# Shaping an antibody against a ScyD/ScyE family protein

Our target was a bacterial protein of the ScyD/ScyE family, possibly just one domain of it. The site spanned several strands, neighboring loops and a short helical turn, and the binder was an antibody Fv.

Target sequence: MTGPNPIRKRQEFDNGLYVLESMTAPGFPGPEQFGTGRIVRIEHSGAQRTIASGLTFPTAMTFGPDGALYVSNIGFGVPIPGAGQIVRVEVTD

Starting design: VH: QVQLVQSGAEVKKPGSSVKVSCKASGYTFSNAIINWVRQAPGQGLEWMGRVILIYDTTDYAEKFKKRVTITADKSTSTAYMELSSLRSEDTAVYYCARAELVRNLWLYWGQGTLVTVSS VL: EIVLTQSPDFQSVTPKEKVTITCSANSAINFVYWYQQKPDQSPKLWVHGTDLLASGVPSRFSGSGSGTDFTLTINSLEAEDAATYYCHHRYASSSTFGGGTKVEIK

Folding the sequences together gives this model.
């Protein structure tokens, strides 16, 4: 293994475990990893369900009072003018 | 509203080149990733390559690497795909598809450009 | 390099019946995309992240799978669902589509 470990964050909300993965393609952060970031919910059974996909280097998430998931996207590795943004993700059952 | 409008159909002779344009409107072009995909008559989808505007970089499928050039003109919000040394098996509909760097999903596709290679 | 094999190539299905389309990768992958394409139209993103429906996709569609085996399901076929469906996987330097599955109304 020659690349850095992907960032993973876990958060419990409403009896579910949510996992953020900054990238799911191997290697160092770069164009190869664009759009491979995701957030999944781990069910009690151990099955996982995709909550958000197509993200580029998400680094943090938190739930707002509205029940939606707020994600800090493009937290590293990409110089995009005006891009440091929070993405709102509606979470459905 | 995002729209991708491609140049019109072309008929080409073997050995020549074709350059297909894909003009974007509705979103900031500099954040775009433009992919090119072709589809021969009655066949499936085949990825050719892409350009990432913010890095001004390209990647090409190995099959097309020696014959394809993908470029973009930010001032006109237009991407181009040029395929050289055309053969009859290059007869296909050529599509552009746009994603944003922040959310890399191919949500927007051009209408397609039919290129016919015949003598 | 990833190769996606779809099955079946073609299905003719009675309205309201279930449609199952499979996509098998030659080695484990992170997730797949699905596209719907109708005759003379551009493809449309239908499912991403294996199981997340694109905006506007009816809930009768579902995606599932992991590792090497992925499925797109239509639980009760409607007339407007007649189309060709493609699975797709990509990283930046590699992008590959399955061969497609044409679904017709019987």
């Amino acid at each position: 293994m020659t690349g850095p470990n992907p960032i993973r964050k876990r958060q419990e909300f409403d009896n579910g475990l949510y996992v953020l993965e900054s990238m799911t393609a191997p290697g160092f952060p770069g164009p190869e990893q664009f759009g491979t970031g995701r957030i999944v919910r781990i069910e009690h059974s151990g099955a996982q369900r995709t909550i958000a996909s197509g993200l580029t280097f998400p680094t943090a998430m938190t739930f707002g009072p509205d029940g939606a998931l707020y994600v800090s996207n493009i937290g590293f590795g990409v110089p995009i003018p005006g891009a440091g943004q929070i993405v709102r993700v509606e979470v459905t059952d | 509203q995002v729209q991708l409008v491609q140049s019109g159909a072309e008929v080409k002779k073997p050995g020549s080149s074709v350059k297909v344009s894909c003009k974007a409107s509705g979103y900031t072009f500099s954040n775009a990733i433009i992919n090119w995909v072709r589809q021969a008559p009655g066949q499936g989808l085949e990825w050719m390559g892409r350009v990432i505007l913010i890095y001004d970089t390209t990647d090409y499928a190995e099959k097309f690497k020696k014959r394809v050039t993908i470029t973009a003109d930010k001032s006109t919000s237009t991407a181009y795909m040029e395929l050289s040394s055309l053969r009859s098996e290059d007869t296909a509909v050529y599509y552009c598809a746009r994603a944003e760097l922040v959310r890399n999903l191919w949500l927007y596709w051009g209408q397609g450009t039919l290129v016919t290679v015949s003598s | 390099e990833i190769v996606l094999t779809q099955s079946p190539d073609f299905q003719s299905v009675t309205p309201k019946e279930k449609v199952t389309i499979t996509c098998s990768a030659n080695s484990a992958i992170n997730f797949v995309y699905w596209y719907q394409q109708k005759p003379d139209q551009s493809p449309k993103l239908w499912v991403h992240g294996t199981d997340l429906l694109a905006s506007g996709v009816p809930s009768r569609f579902s995606g599932s799978g992991s590792g090497t085996d992925f499925t797109l399901t239509i639980n009760s076929l409607e007339a407007e669902d007649a189309a060709t469906y493609y699975c797709h996987h990509r990283y930046a330097s590699s992008s590959t589509f399955g061969g497609g599955t044409k679904v017709e109304i019987k």

Every structure and outcome here came from computer prediction, and none was measured at the bench. Residues are numbered sequentially along each chain, with binder residues marked VH or VL and target residues unmarked. Each variant was compared with the reference, the best design up to that point, which at first was the starting design.

## 1. CDR-H2 and CDR-H3

We begin with VH I54F + L101P, which underperformed in silico. VH I54 had only grazed P79, but VH L101 had packed against F34, V78 and I80 and made a backbone hydrogen bond to T56. The variant could not be placed reliably. Proline restricts a loop and lacks a backbone NH, so it was a plausible culprit, though not tested alone.

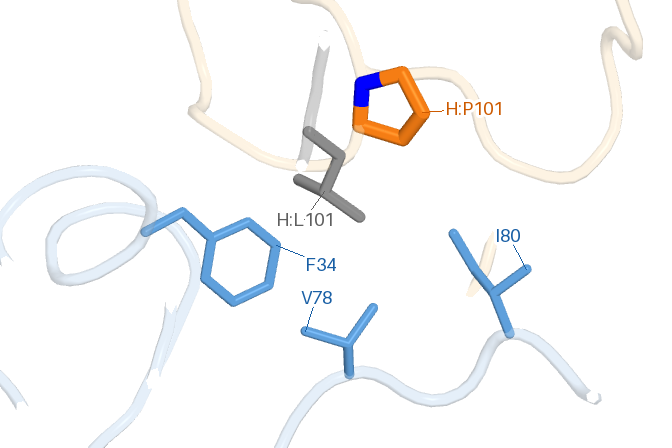
VH L101P near F34, V78 and I80, with the old side chain gray, the new one orange and target residues blue. Only one of the repeated predictions is pictured each time, with dashes for its possible hydrogen bonds; a bond that most other predictions lack is treated as absent in the text.

## 2. CDR-H3 and CDR-L2

VH V102A + R103K with VL G49A + D51P scored below the reference. All four original residues had made hydrogen bonds: VH V102 to N73, VH R103 to S53, and VL G49 and D51 to T50. No dependable binding mode emerged, so we could not apportion the blame.

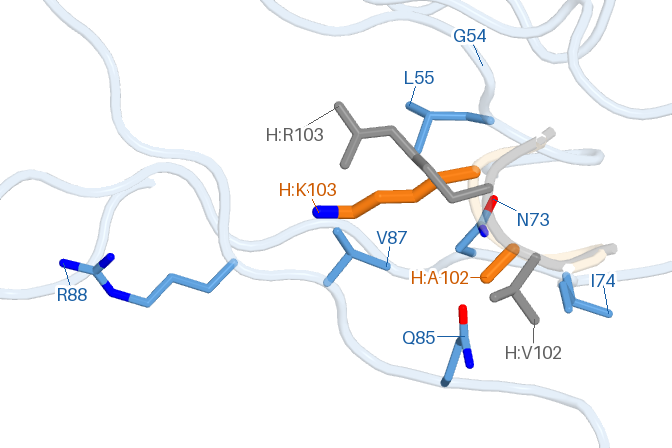
VH V102A + R103K near L55, N73, I74 and Q85.

## 3. Four loops

VH Y55T + L101I with VL G49D + Y91N was computed to be highly unfavorable. VH Y55 had covered P31, F34 and P79, while VL Y91 had rested on A25 and P26. Small polar replacements might have given up that nonpolar packing, but the model was too uncertain to show it.

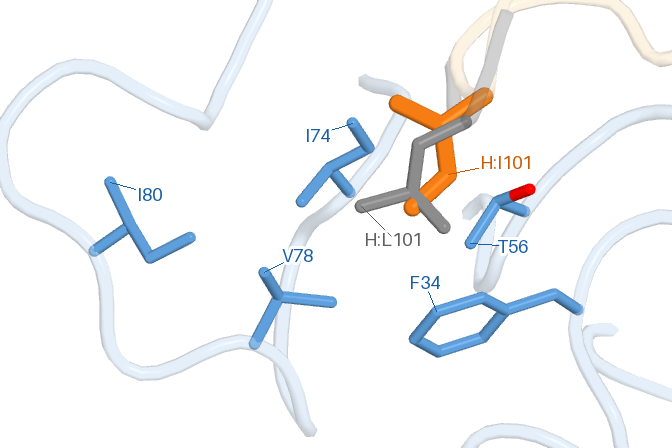
VH L101I near F34, V78 and I80.

## 4. VH position 102

On its own, VH V102A outperformed the reference in silico and was carried forward. Alanine gave up valine's contact with Q85 but kept the packing on I74 and the hydrogen bond to N73. It also gained a backbone-to-backbone bond with T56, and VL A92 now paired with the backbone of E32. The smaller side chain probably let the loop settle closer.

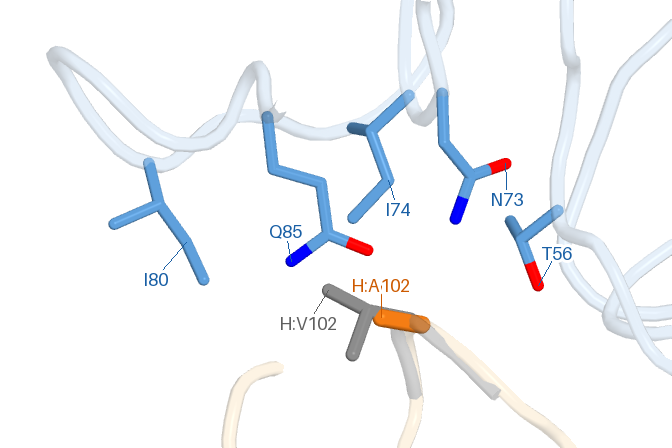
VH V102A near T56, N73, I74 and Q85.

## 5. VH position 102 again

VH A102L was expected to be a much weaker binder. Where alanine had sat against I74, bonded to T56 and N73, leucine yielded no convincing complex. Alanine thus led valine, with leucine well behind, which suggested limited room.

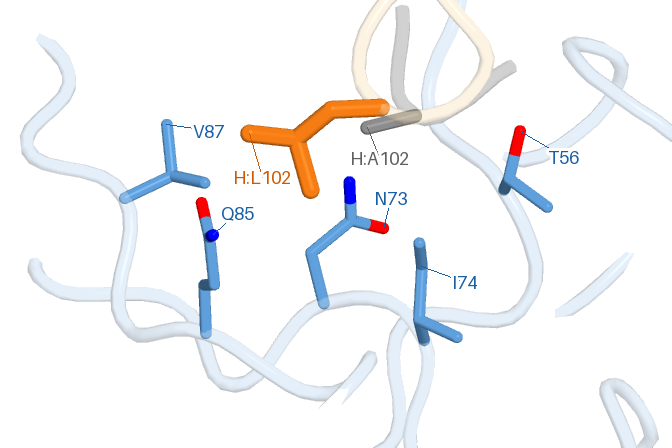
VH A102L near T56, N73 and I74.

## 6. VH position 104

VH N104I scored level with the reference and was not kept. Isoleucine preserved the packing on F34 and G35 and the backbone bond with G54, but lost asparagine's bond to the F34 backbone. VL R90 took up a bond there, perhaps compensating, while VH A102 and L105 lost packing on I74 and G54, respectively.

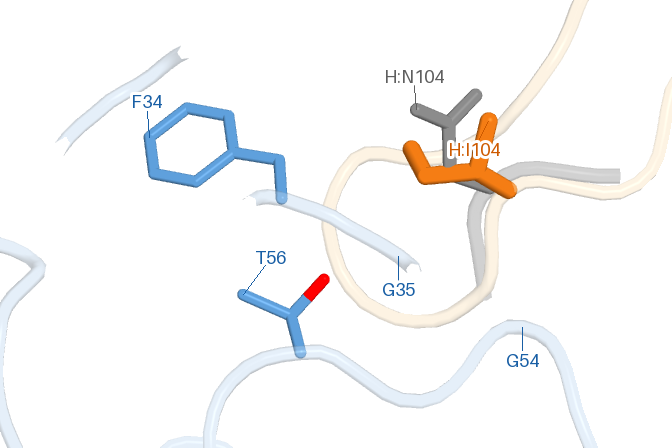
VH N104I near F34, G35 and G54.

## 7. CDR-H3 and CDR-L3

VH L101V with VL A92G was computed to be favorable and became the reference. Valine, like leucine, touched F34 and V78 and bonded to T56 through its backbone. Glycine kept the backbone bond with E32 but lost alanine's packing there. The contacts did not explain the gain, and neither replacement could take sole credit.

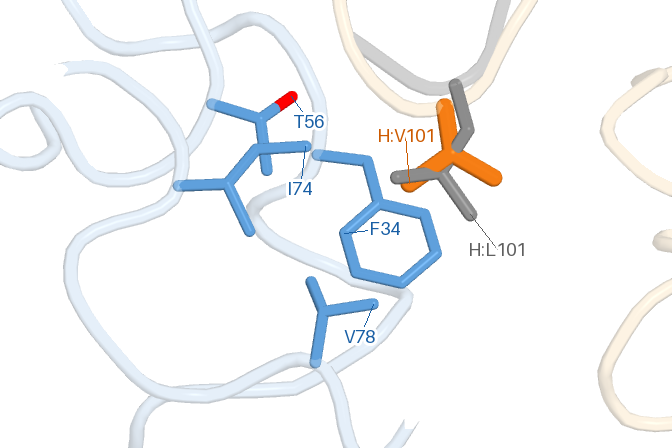
VH L101V near F34, T56 and V78.

## 8. VL position 92

VL G92Y scored below the reference. Tyrosine added packing on P26 and still bonded to E32, but no longer backbone to backbone. That close pairing apparently mattered more than the added ring.

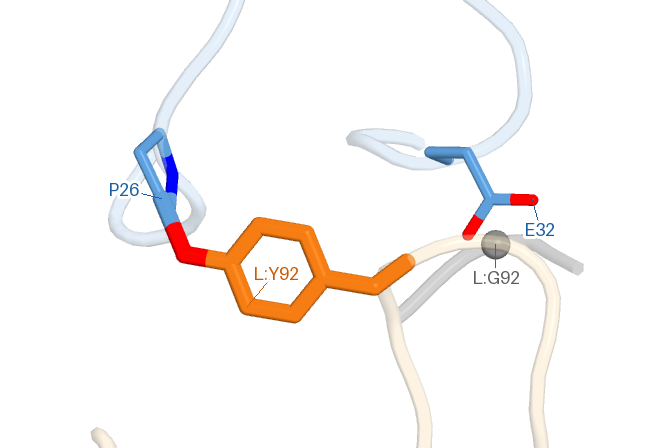
VL G92Y near P26 and E32, with the old binder laid onto the new pose.

## 9. CDR-H3 and CDR-L2

VH R103E + N104P with VL G49I + D51Q underperformed badly in silico. The original residues had formed hydrogen bonds to F34, T50, S53 and G54, and the variant found no clear position on the target. Proline at VH 104 or bulk at VL 49 could each have disturbed the backbone bonds.

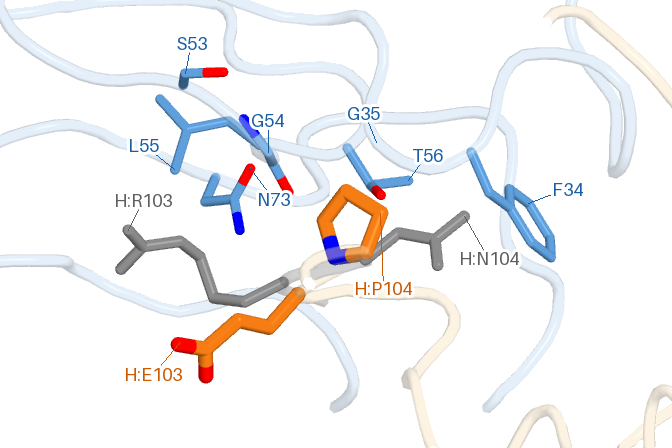
VH N104P + R103E near F34, S53 and G54, with the variant laid onto the earlier design's pose.

## 10. Four loops

VH Y55F + V101N with VL Y33F + D51N scored far below the reference. VH F55 kept tyrosine's packing, and VL N51 kept both bonds to T50. VL F33 made no steady contact, though tyrosine had only brushed G35. VH N101 lost V78, and VH N104 lost its packing on F34. A polar amide in a nonpolar patch was one likely cost, although it was not isolated.

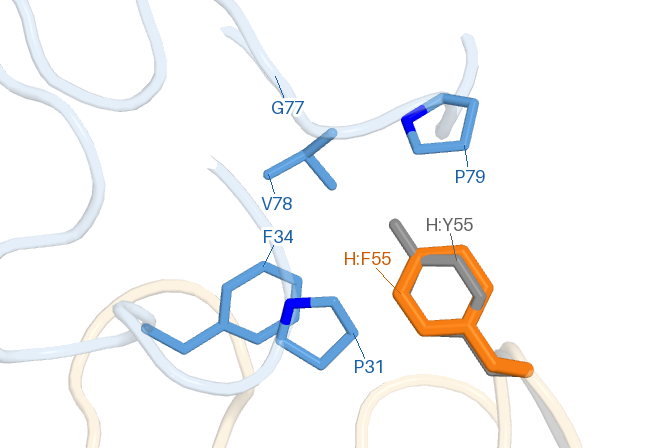
VH Y55F near P31, F34 and P79.

## 11. CDR-L2 and CDR-L3

VL G49Y + Y91M was expected to bind much more weakly. The VL G49 backbone had bonded to T50 and S53, and VL Y91 had lain on A25 and P26. No trustworthy pose remained, possibly because a ring could not fit where glycine had approached so closely.

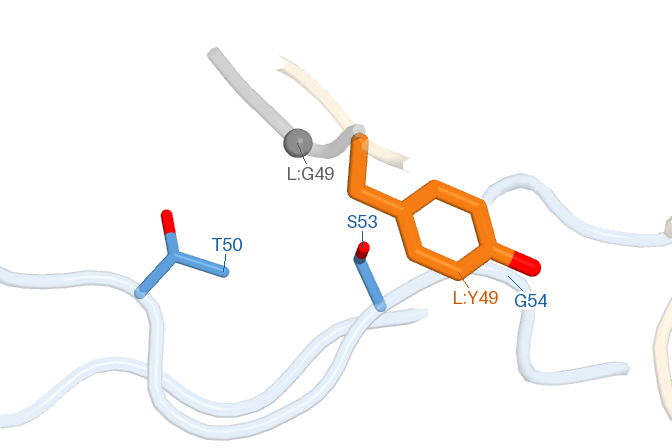
VL G49Y near T50, S53 and G54.

## 12. VH position 103

VH R103E alone scored about the same as the reference, which stayed in place. Arginine had bonded to the S53 backbone and packed on L55, whereas glutamate merely skimmed G54. Those contacts therefore seemed dispensable, and variant 9 had probably suffered from its other replacements.

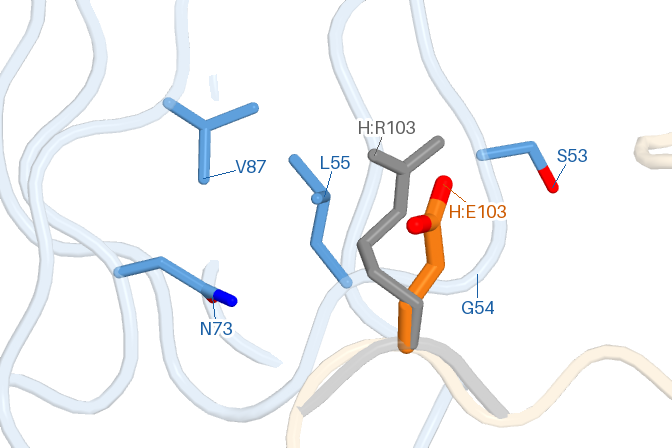
VH R103E near S53, G54 and L55.

## 13. VH positions 101 and 102

VH V101G + A102V was computed to be strongly unfavorable. It removed the side chain that had touched F34 and V78 and restored the less favored valine beside I74. Both may have contributed, but the docking was too uncertain to tell.

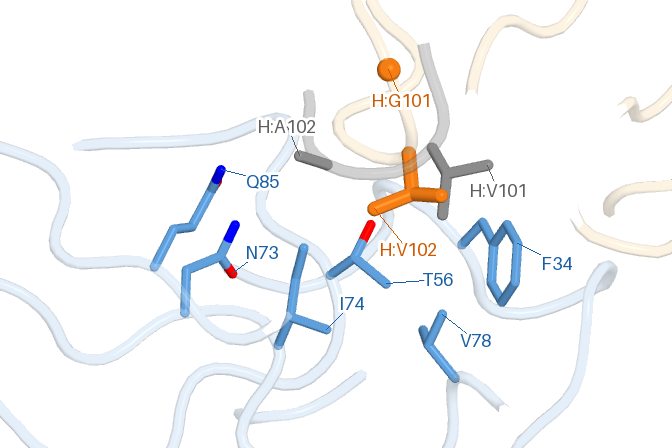
VH V101G + A102V near F34, I74 and V78.

## 14. CDR-H3 and CDR-L3

VH L105F with VL G92R underperformed in silico. Phenylalanine packed on G54 as leucine had. Arginine, despite its complementary charge, hardly reached E32, and glycine's backbone bond was gone. VL Y91 also lost A25 and P26, and VH A102 lost I74. New bonds from VH A102 to T56 and VL R90 to F34 evidently did not compensate.

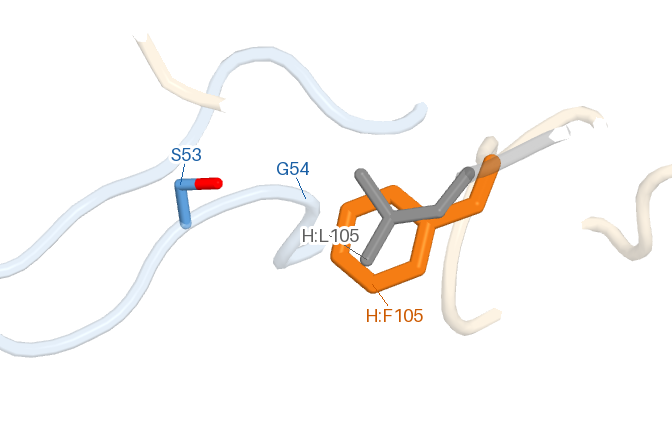
VH L105F near S53 and G54.

## 15. CDR-L1 and CDR-L2

VL F31M + G49Q scored far below the reference. VL F31 had made only glancing contacts, R38 among them, while VL G49 had bonded to T50 and S53. The complex could not be modelled with confidence, as with every variant that replaced this glycine.

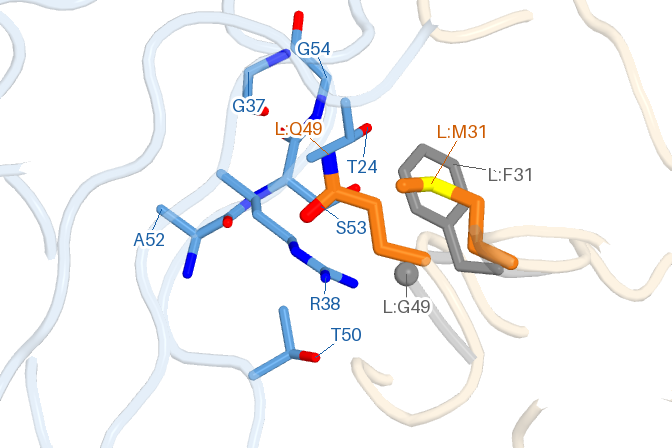
VL F31M + G49Q near R38, T50 and S53, with the variant laid onto the earlier design's pose.

## 16. Three loops

VH Y55I + R103E + N104D with VL F31M was expected to be a stronger binder and became the reference. VH I55 kept P31 and P79 but left F34, which VH I52 now contacted, and VH R50 gained a bond to the P31 backbone. VH E103 gave up arginine's contacts. VH D104 traded F34 for packing on G35 while keeping its backbone bond with G54, and VL M31 packed on R38. The gain belonged to the set, though it cast further suspicion on VL G49Q in variant 15.

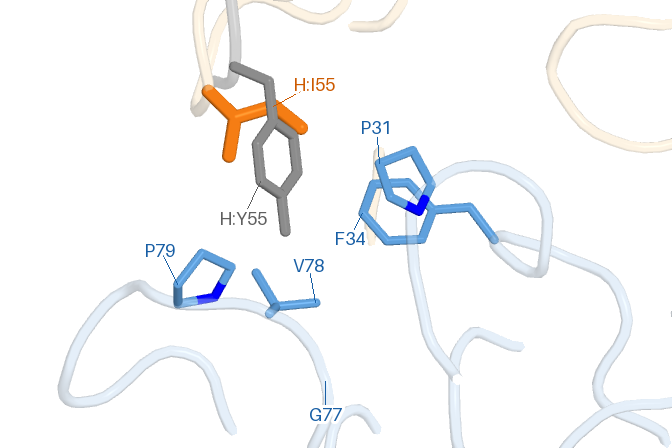
VH Y55I near P31, F34 and P79.

## 17. CDR-H3 and CDR-L2

VH A102I with VL D51Y was computed to be very unfavorable. Alanine had fitted against I74, and aspartate had bonded twice to T50. No reliable pose was found, consistent with crowding at VH 102, although the tyrosine may also have hurt.

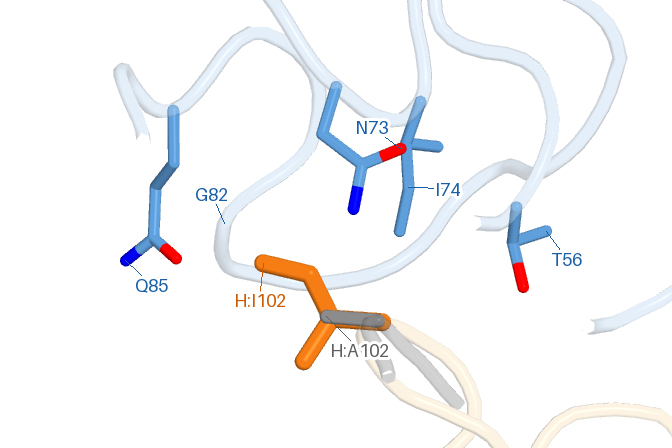
VH A102I near T56, N73 and I74.

## What the predictions favored

The best design was variant 16, carrying VH Y55I + L101V + V102A + R103E + N104D and VL F31M + A92G. It scored far above the starting design, with a confidently predicted interface.

Final design: VH: QVQLVQSGAEVKKPGSSVKVSCKASGYTFSNAIINWVRQAPGQGLEWMGRVILIIDTTDYAEKFKKRVTITADKSTSTAYMELSSLRSEDTAVYYCARAEVAEDLWLYWGQGTLVTVSS VL: EIVLTQSPDFQSVTPKEKVTITCSANSAINMVYWYQQKPDQSPKLWVHGTDLLASGVPSRFSGSGSGTDFTLTINSLEAEDAATYYCHHRYGSSSTFGGGTKVEIK

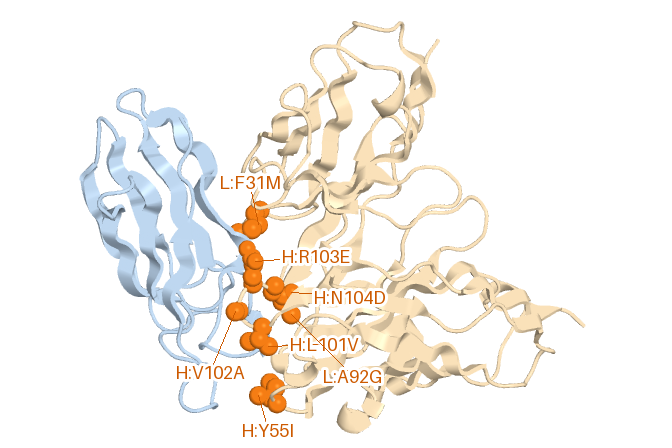
The whole final complex, with the target pale blue, the binder pale orange and side chains that differ from the start as orange spheres.

So what did this target want? The predictions favored close backbone contact: VH 101, 102 and 104 against T56, N73 and G54, VL 49 against T50 and S53, and VL 92 against E32. Alanine did best at VH 102, and glycine at VL 49 and 92.

Around those bonds, the favored design placed aliphatic side chains at VH 52, 54, 55 and 101, over P31, F34, P79 and I80. VL Y91 covered A25 and P26, and VL D51 bonded to T50. VH 103 and 104 tolerated quite different side chains.

The clearest things to avoid were bulk at VH 102 and VL 92. The predictions also argued against any side chain at VL 49, proline in CDR-H3, and a polar residue or glycine at VH 101, though those warnings rested only on combined replacements.